Client: What does the starting design look like, and how does it sit on its target, a HEPN domain-containing protein?

Target sequence: MKDEVKNWIDSARYDFETAENLFASGRYIYTVFMCHLSLEKMIKAKIEEITGKAPPRSHDLEYLLSIAGLSPDKEAEIFISEISNLSIVTRYPGDFHRMLKDFSKVRTEFILNKTKEIIEWIKKCLTP

Starting binder: GGGEDAFFDFLMKIFDAIARLLDYVRRVNGADREARVRKAADEILEEIFRDIDEDEDLDAEYKRELREVAEEMIRDVLEVALELRQ

The predicted pose of the binder on its target:
Amino acid sequence: MKDEVKNWIDSARYDFETAENLFASGRYIYTVFMCHLSLEKMIKAKIEEITGKAPPRSHDLEYLLSIAGLSPDKEAEIFISEISNLSIVTRYPGDFHRMLKDFSKVRTEFILNKTKEIIEWIKKCLTP
Amino acid sequence: GGGEDAFFDFLMKIFDAIARLLDYVRRVNGADREARVRKAADEILEEIFRDIDEDEDLDAEYKRELREVAEEMIRDVLEVALELRQ
């Protein structure tokens, strides 16, 4: 495994562990953003593996998936589409403050669990 | 998409910094742990403020809004970091 790919994987793991800590502390919107970042980095790990080049600096998960050559199942595809909506609804500082109240514990726990499942799936798609 | 949204990009940079802070916190030991964690949080915030202040495309009111968001987020995470080992 190339050092750059390993670095993306390690960084994604740290981000997911951070998401878990934030969830345990009741910081749900922070948890959701960390899940997005962790997914992004795992997808970027795959992009770097197949291209041998630095991934785009994009935060667009659907775009990154398309160039990673990953084919998630329908449930994962729907989830990634839903979580990528954060970039659409978070355009101004006021949006972020408003969203601090939008995520329940139950909804956030679902997001955390799904993120873990997809991260593990992407890891299995990487060459050992 | 999200890659072109300046505020979303700003938030993702802060979340990268938050991850680095909490990773550092896990490694800090000793009697001065709280002081070292607070110092690390301050240094991250200063770096974020520098990046905001150096951006010549942003007006002063928007820079103030970005600094307020960053300060709030780092303060919230510092509270989490200090509680992890209470």
């Amino acid at each position: 495994m190339k050092d750059e790919v390993k670095n993306w994987i390690d960084s994604a793991r740290y981000d997911f562990e951070t998401a878990e800590n934030l969830f345990a502390s009741g910081r749900y919107i922070y948890t959701v953003f960390m899940c997005h970042l962790s997914l992004e980095k795992m997808i970027k790990a795959k992009i770097e593996e197949i291209t041998g080049k630095a991934p785009p600096r994009s935060h667009d998960l659907e775009y990154l998936l398309s160039i990673a050559g990953l084919s998630p199942d329908k449930e994962a595809e729907i989830f990634i589409s839903e979580i990528s909506n954060l970039s659409i609804v978070t355009r101004y500082p006021g949006d972020f403050h408003r969203m601090l109240k939008d995520f329940s514990k139950v909804r956030t726990e679902f997001i955390l669990n799904k993120t873990k499942e997809i991260i593990e799936w992407i890891k299995k798609c990487l060459t050992p | 998409g999200g890659g072109e949204d300046a505020f979303f990009d700003f938030l993702m940079k802060i979340f990268d910094a938050i991850a680095r802070l909490l990773d550092y916190v896990r490694r800090v030991n000793g009697a001065d742990r709280e002081a070292r964690v607070r110092k690390a949080a301050d240094e991250i915030l200063e770096e974020i403020f520098r990046d905001i202040d150096e951006d010549e495309d942003l007006d002063a009111e928007y820079k103030r809004e970005l600094r307020e968001v960053a300060e709030e987020m780092i303060r919230d995470v510092l509270e989490v970091a200090l509680e992890l080992r209470q």

Consultant: It is an 86-residue minibinder that docks through its first and third helices. Helix 1 lays Phe7, Phe8, Leu11, Met12 and Phe15 against the target, while helix 3 runs past the target's Pro93, Tyr30 and Arg27. All structures and binding outcomes here come from computation, not measurement. Each candidate carries swaps in the binder and is compared with the reference, the best design so far.

Client: Met12, in helix 1, touches the target's His36, Leu37 and His59. Does M12W leave binding better or worse?

Consultant: Far worse, by prediction. Trp12 keeps those partners and adds Phe33, but the binder's Phe8 loses Phe33, His36 and His59. The bulky indole probably crowds out its neighbor.

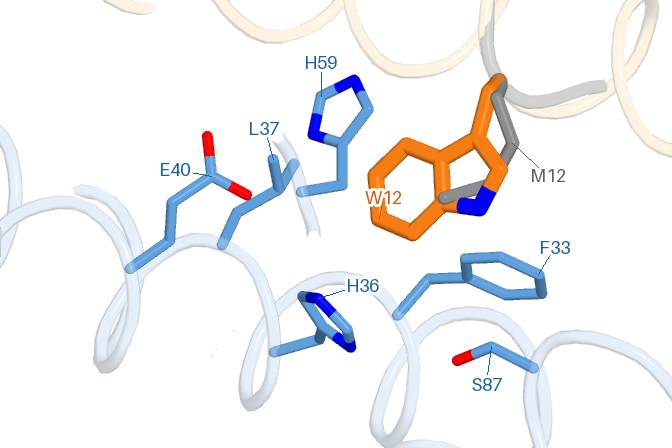
M12W near target His36, Leu37 and His59, with the old binder laid onto the new pose (old side chain gray, new orange, target residues blue). In every panel, a dashed line is a polar contact in that particular model; the description keeps to bonds found in a majority of the models.

Client: In helix 3, Val69 rests on the target's Pro93 and Glu79 forms a salt bridge with its Arg27. Is binding enhanced by V69I/E79D?

Consultant: No, predicted binding is essentially unaltered. Ile69 additionally reaches the target's His97. The shorter Asp79 loses the bridge, but the binder's Asp76 takes it over, perhaps compensating.

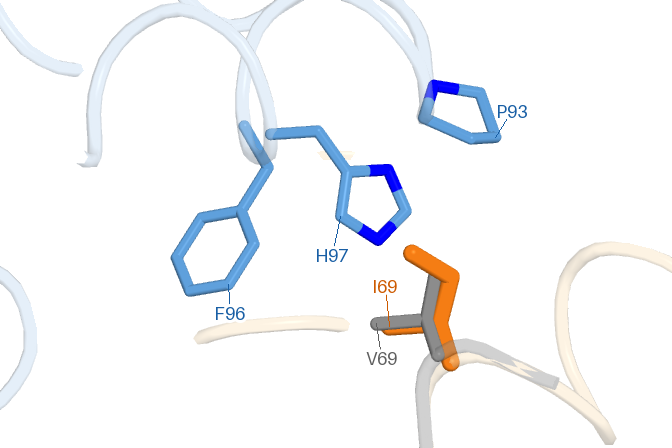
V69I beside target Pro93, Phe96 and His97.

Client: Phe8 nestles among the target's Phe33, His36, His59, Leu86 and Ser87, and Asp76 hydrogen-bonds to its Tyr30. Does F8P/D76E enhance binding?

Consultant: No, it reduces modelled binding, and the pose shifts. Pro8 touches only the target's Arg91, while Glu76 lies against Tyr30 and pairs with Arg27. Trading a large ring for helix-disrupting proline is the likelier cause, though neither swap is isolated.

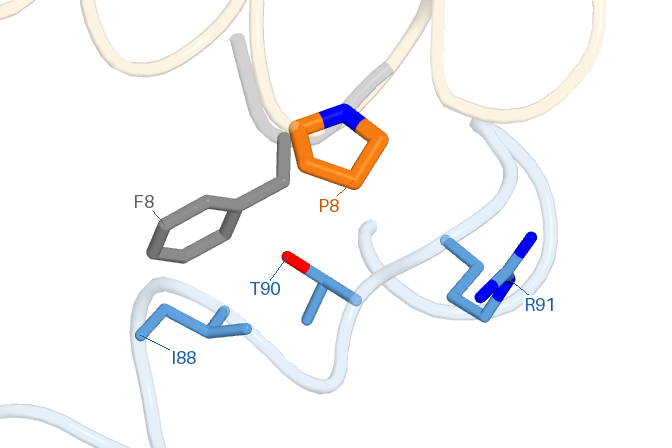
F8P near target Ile88, Thr90 and Arg91, with the old binder laid onto the new pose.

Client: Gly2, in the opening loop, has no steady target contact. G2K: good idea or bad?

Consultant: Neither, really; predicted binding holds steady. Lys2 finds no lasting partner either, so its charge seems to matter little.

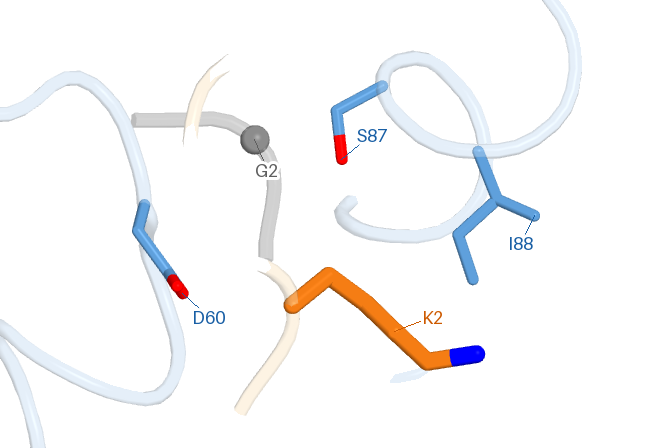
G2K with target Asp60, Ser87 and Ile88.

Client: Leu11 leans on the target's Phe33 and Phe96. True or false: L11P binds about as well as the reference?

Consultant: False; it is expected to bind far worse. Pro11 meets only the target's Val89, the pose moves, and the binder's Phe7 and Phe8 lose contacts. Proline lacks a backbone NH and probably distorts helix 1.

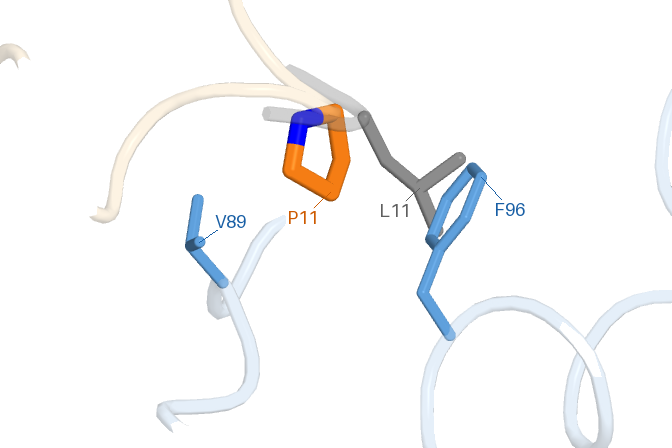
L11P near target Val89 and Phe96, with the old binder laid onto the new pose.

Client: Phe15 covers the target's Tyr30, Phe33 and Met34, and Glu79 pairs with its Arg27. Is F15E/E79K better or worse?

Consultant: Far worse in the prediction, which yields no reliable pose. Plausibly, Glu15 puts charge on a greasy patch and Lys79 repels the target's arginine, but their effects cannot be separated.

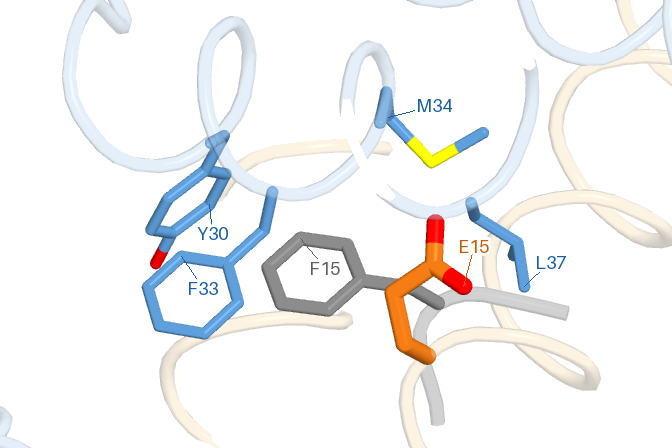
F15E near target Tyr30, Phe33 and Met34, with the variant laid onto the earlier design's pose.

Client: Glu4, in the opening loop, has no stable partner, and Asp23 in helix 1 touches the target's Tyr14. Is binding enhanced by E4A/D23Q?

Consultant: Yes, predicted binding is enhanced, and this becomes the reference. Ala4 now touches the target's Arg91, and Gln23 stays on Tyr14. Neutral side chains may sit more comfortably at these edges, but either swap could be responsible.

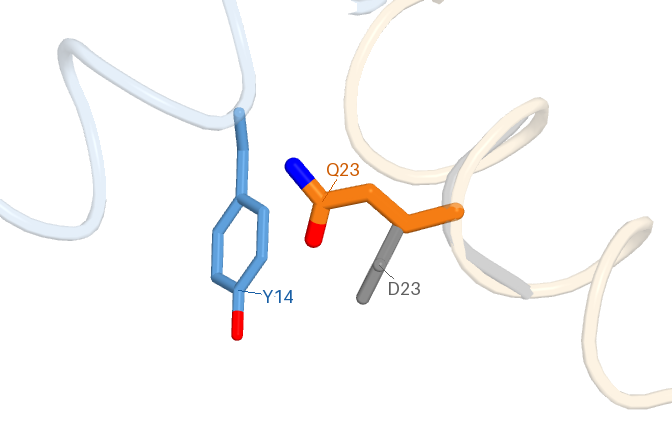
D23Q beside target Tyr14.

Client: Phe7 lies along the target's loop from Thr90 to Tyr92, plus Pro93 and Phe96. Val69 also meets Pro93. Does F7Y/V69L enhance binding?

Consultant: No, it lowers computed binding. Tyr7 loses the target's Phe96, although Leu69 picks it up. The added hydroxyl may suit that nonpolar spot poorly, but Leu69 could share the blame.

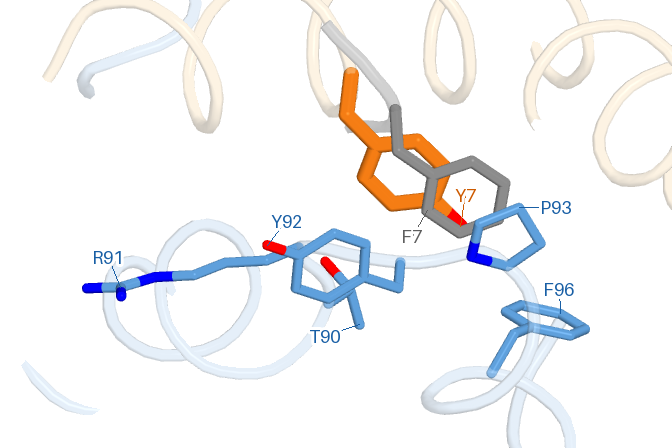
F7Y with target Thr90, Arg91, Tyr92, Pro93 and Phe96.

Client: Met12 now touches the target's Phe33, His36, Leu37 and His59, and Phe15 its Tyr30, Phe33 and Met34. M12W/F15L: good idea or bad?

Consultant: Bad idea; predicted binding drops sharply. Trp12 keeps methionine's partners, but the binder's Phe8 again loses contacts. Leu15 retains only the target's Phe33, so shrinking that side chain may add to the damage.

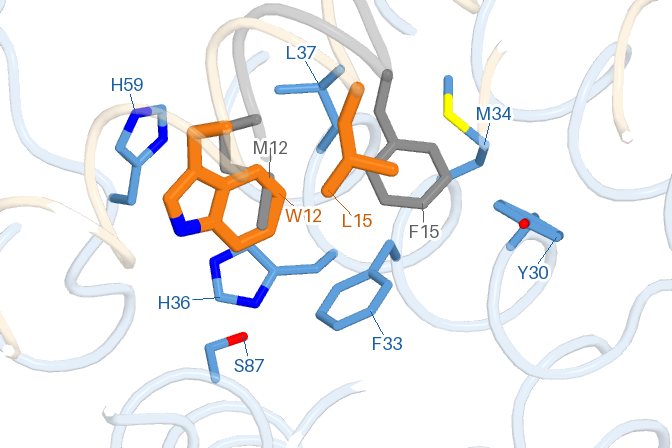
M12W/F15L with target Tyr30, Phe33, Met34, His36, Leu37 and His59.

Client: Take Met12, with those same partners, and Val37 in helix 2, which has no steady target contact. True or false: M12W/V37I binds about like the reference?

Consultant: False; it is modelled to bind worse. Ile37 stays off the target, while Trp12 holds its site and the binder's Phe8 loses the same contacts. That points toward the tryptophan.

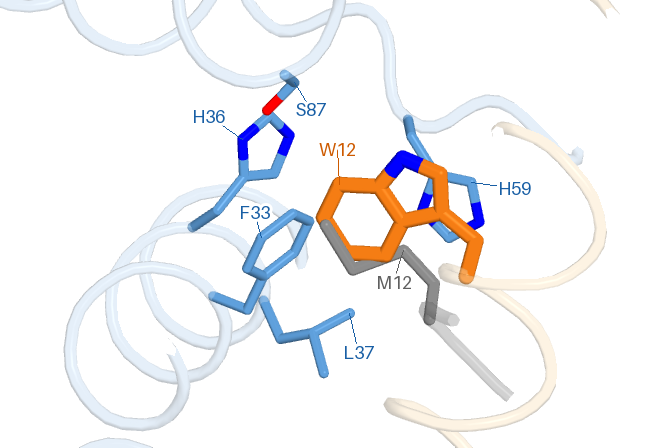
M12W among target Phe33, His36, Leu37, His59 and Ser87.

Client: What about M12W alone in the current reference, where methionine meets the target's Phe33, His36, Leu37 and His59? Better or worse?

Consultant: Worse, as predicted here. Trp12 keeps them all, but the binder's Phe8 trades Phe33, His36 and His59 for the target's Ile88. The site apparently cannot hold both rings.

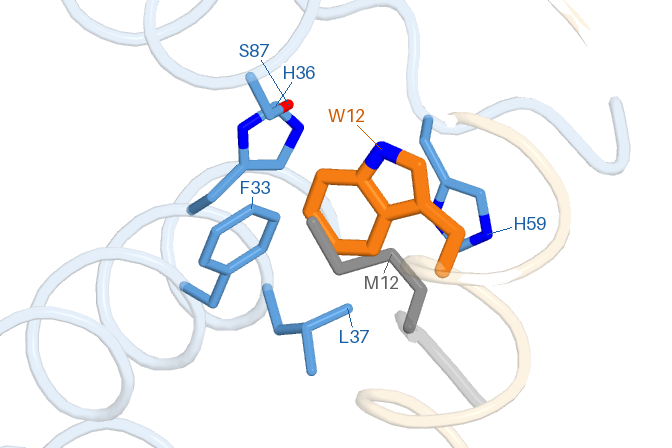
M12W with target Phe33, His36, Leu37 and His59.

Client: Phe7 spans the target's Thr90 through Pro93, and Phe96. Is binding enhanced by F7L?

Consultant: No, it is predicted to diminish. Leu7 keeps everything except the target's Phe96. Tyrosine lost that contact too, suggesting that phenylalanine's particular shape matters beyond being hydrophobic or aromatic.

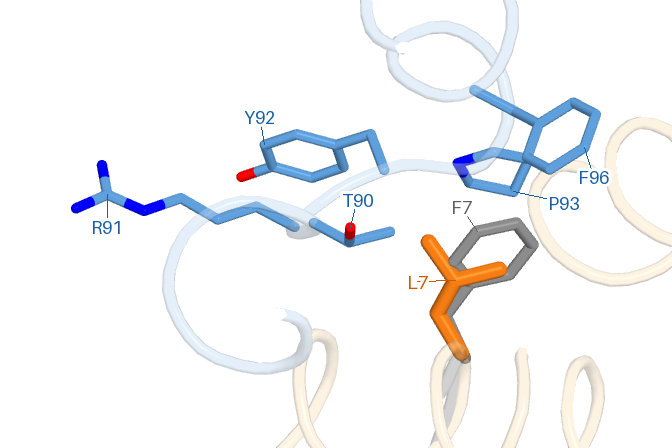
F7L beside target Thr90, Arg91, Tyr92, Pro93 and Phe96.

Client: With Phe7 on that same stretch and Met12 against the target's Phe33, His36, Leu37 and His59, does F7Y/M12W enhance binding?

Consultant: No, it greatly reduces expected binding. Tyr7 holds only the target's Pro93, Trp12 exchanges Leu37 for Ser87, and the binder's Phe8 loses Phe33, His36 and Leu86. Adjacent anchors seem to be disturbed together.

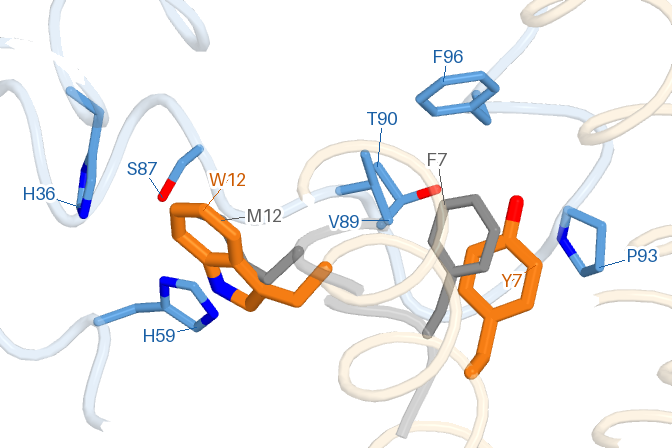
M12W/F7Y near target His36, His59, Ser87, Pro93 and Phe96, with the old binder laid onto the new pose.

Client: Asp76, in helix 3, touches and hydrogen-bonds to the target's Tyr30. D76V: good idea or bad?

Consultant: Good idea; predicted affinity rises, and the reference now carries this swap too. Val76 gives up the hydrogen bond and fits against the target's Tyr30 and Arg27. Nonpolar contact may be worth more here, since a partly buried carboxylate must shed water at a cost.

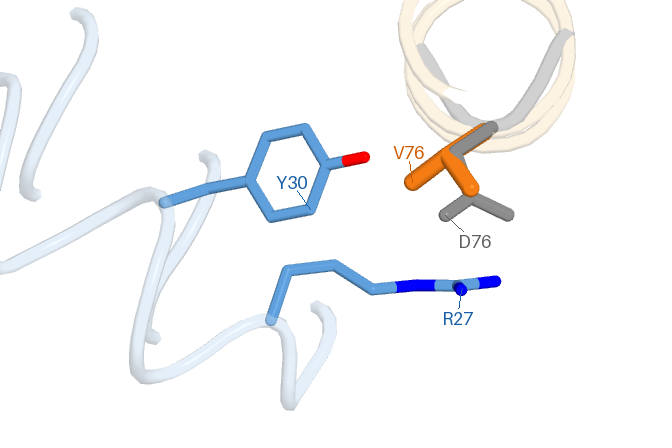
D76V beside target Arg27 and Tyr30.

Client: Leu11 sits against the target's Phe33 and Phe96. True or false: L11F and the reference bind about equally?

Consultant: False; the candidate binds worse in the model. Phe11 keeps both and adds the target's Thr90, but the binder's Phe7 and Phe15 lose Phe96. The larger ring probably gets in their way.

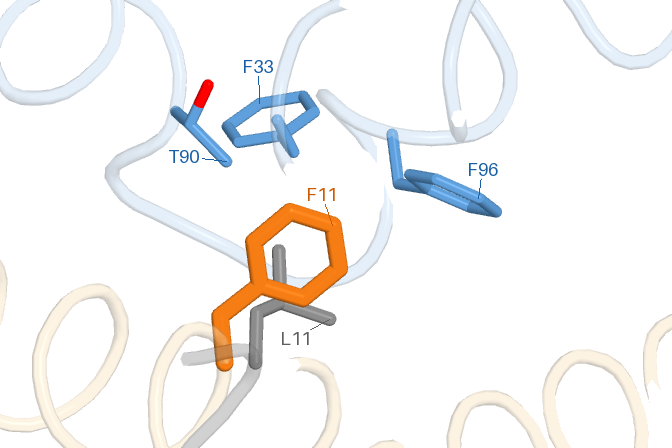
L11F with target Phe33, Thr90 and Phe96.

Client: Phe8 contacts the target's Phe33, His36, His59, Leu86 and Ser87, and Gln23 its Tyr14. Does F8R/Q23R leave binding better or worse?

Consultant: Far worse, by prediction. Arg23 stays on the target's Tyr14, but Arg8 keeps only His59. A charged, flexible chain probably replaces the ring poorly, although Arg23 may contribute.

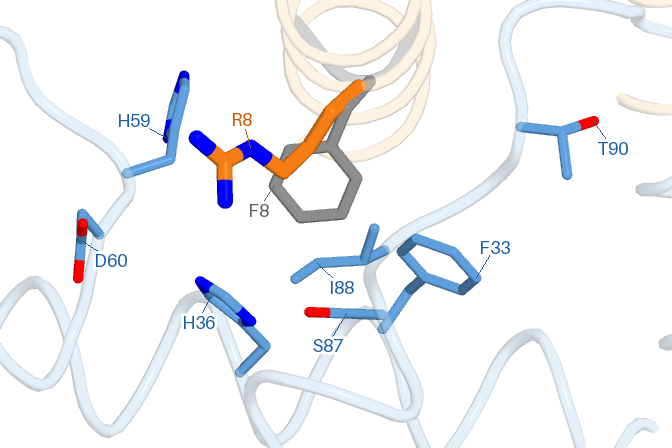
F8R near target Phe33, His36, His59 and Ser87.

Client: Glu83, late in helix 3, only grazes the target's Ser25. Is binding enhanced by E83Q?

Consultant: No, computed binding is essentially unchanged. Gln83 makes no lasting contact, so this position appears peripheral.

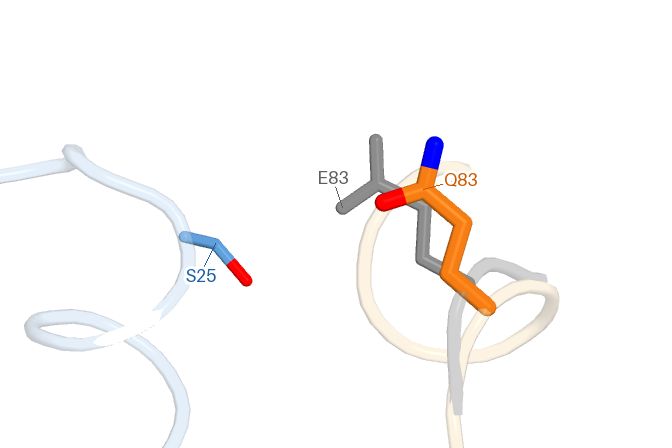
E83Q near target Ser25.

Client: Which design comes out best overall?

Consultant: The one carrying E4A/D23Q/D76V. It has a confidently modelled interface and is predicted to bind better than the start.

Final binder: GGGADAFFDFLMKIFDAIARLLQYVRRVNGADREARVRKAADEILEEIFRDIDEDEDLDAEYKRELREVAEEMIRVVLEVALELRQ

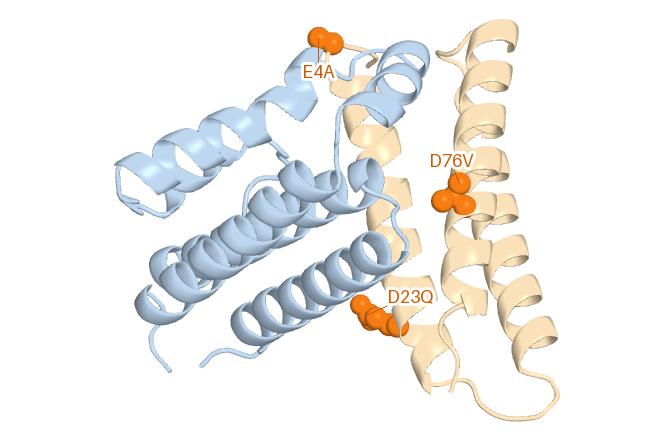
The whole final complex, with the target pale blue, the binder pale orange and side chains that differ from the start as orange spheres.

Client: So what does this target want from a binder?

Consultant: The predictions favor a closely fitted hydrophobic face on helix 1. Keep Phe7 reaching the target's Pro93 and Phe96, Leu11 on its Phe33 and Phe96, and flexible Met12 by its His36, Leu37 and His59. Phe8 by the target's histidines and Phe15 on its Tyr30, Phe33 and Met34 also look important, though neither is swapped alone.

On helix 3, they favor small, nonpolar Val76 against the target's Tyr30 and Arg27. At the edges, neutral Ala4 and Gln23 are favored as a pair, while binder positions 2 and 83 tolerate the swaps tried. Avoid proline or charge in the hydrophobic face, leucine or tyrosine at position 7, and extra bulk at 11 or 12, where a larger side chain can keep its own contacts while costing its neighbors theirs.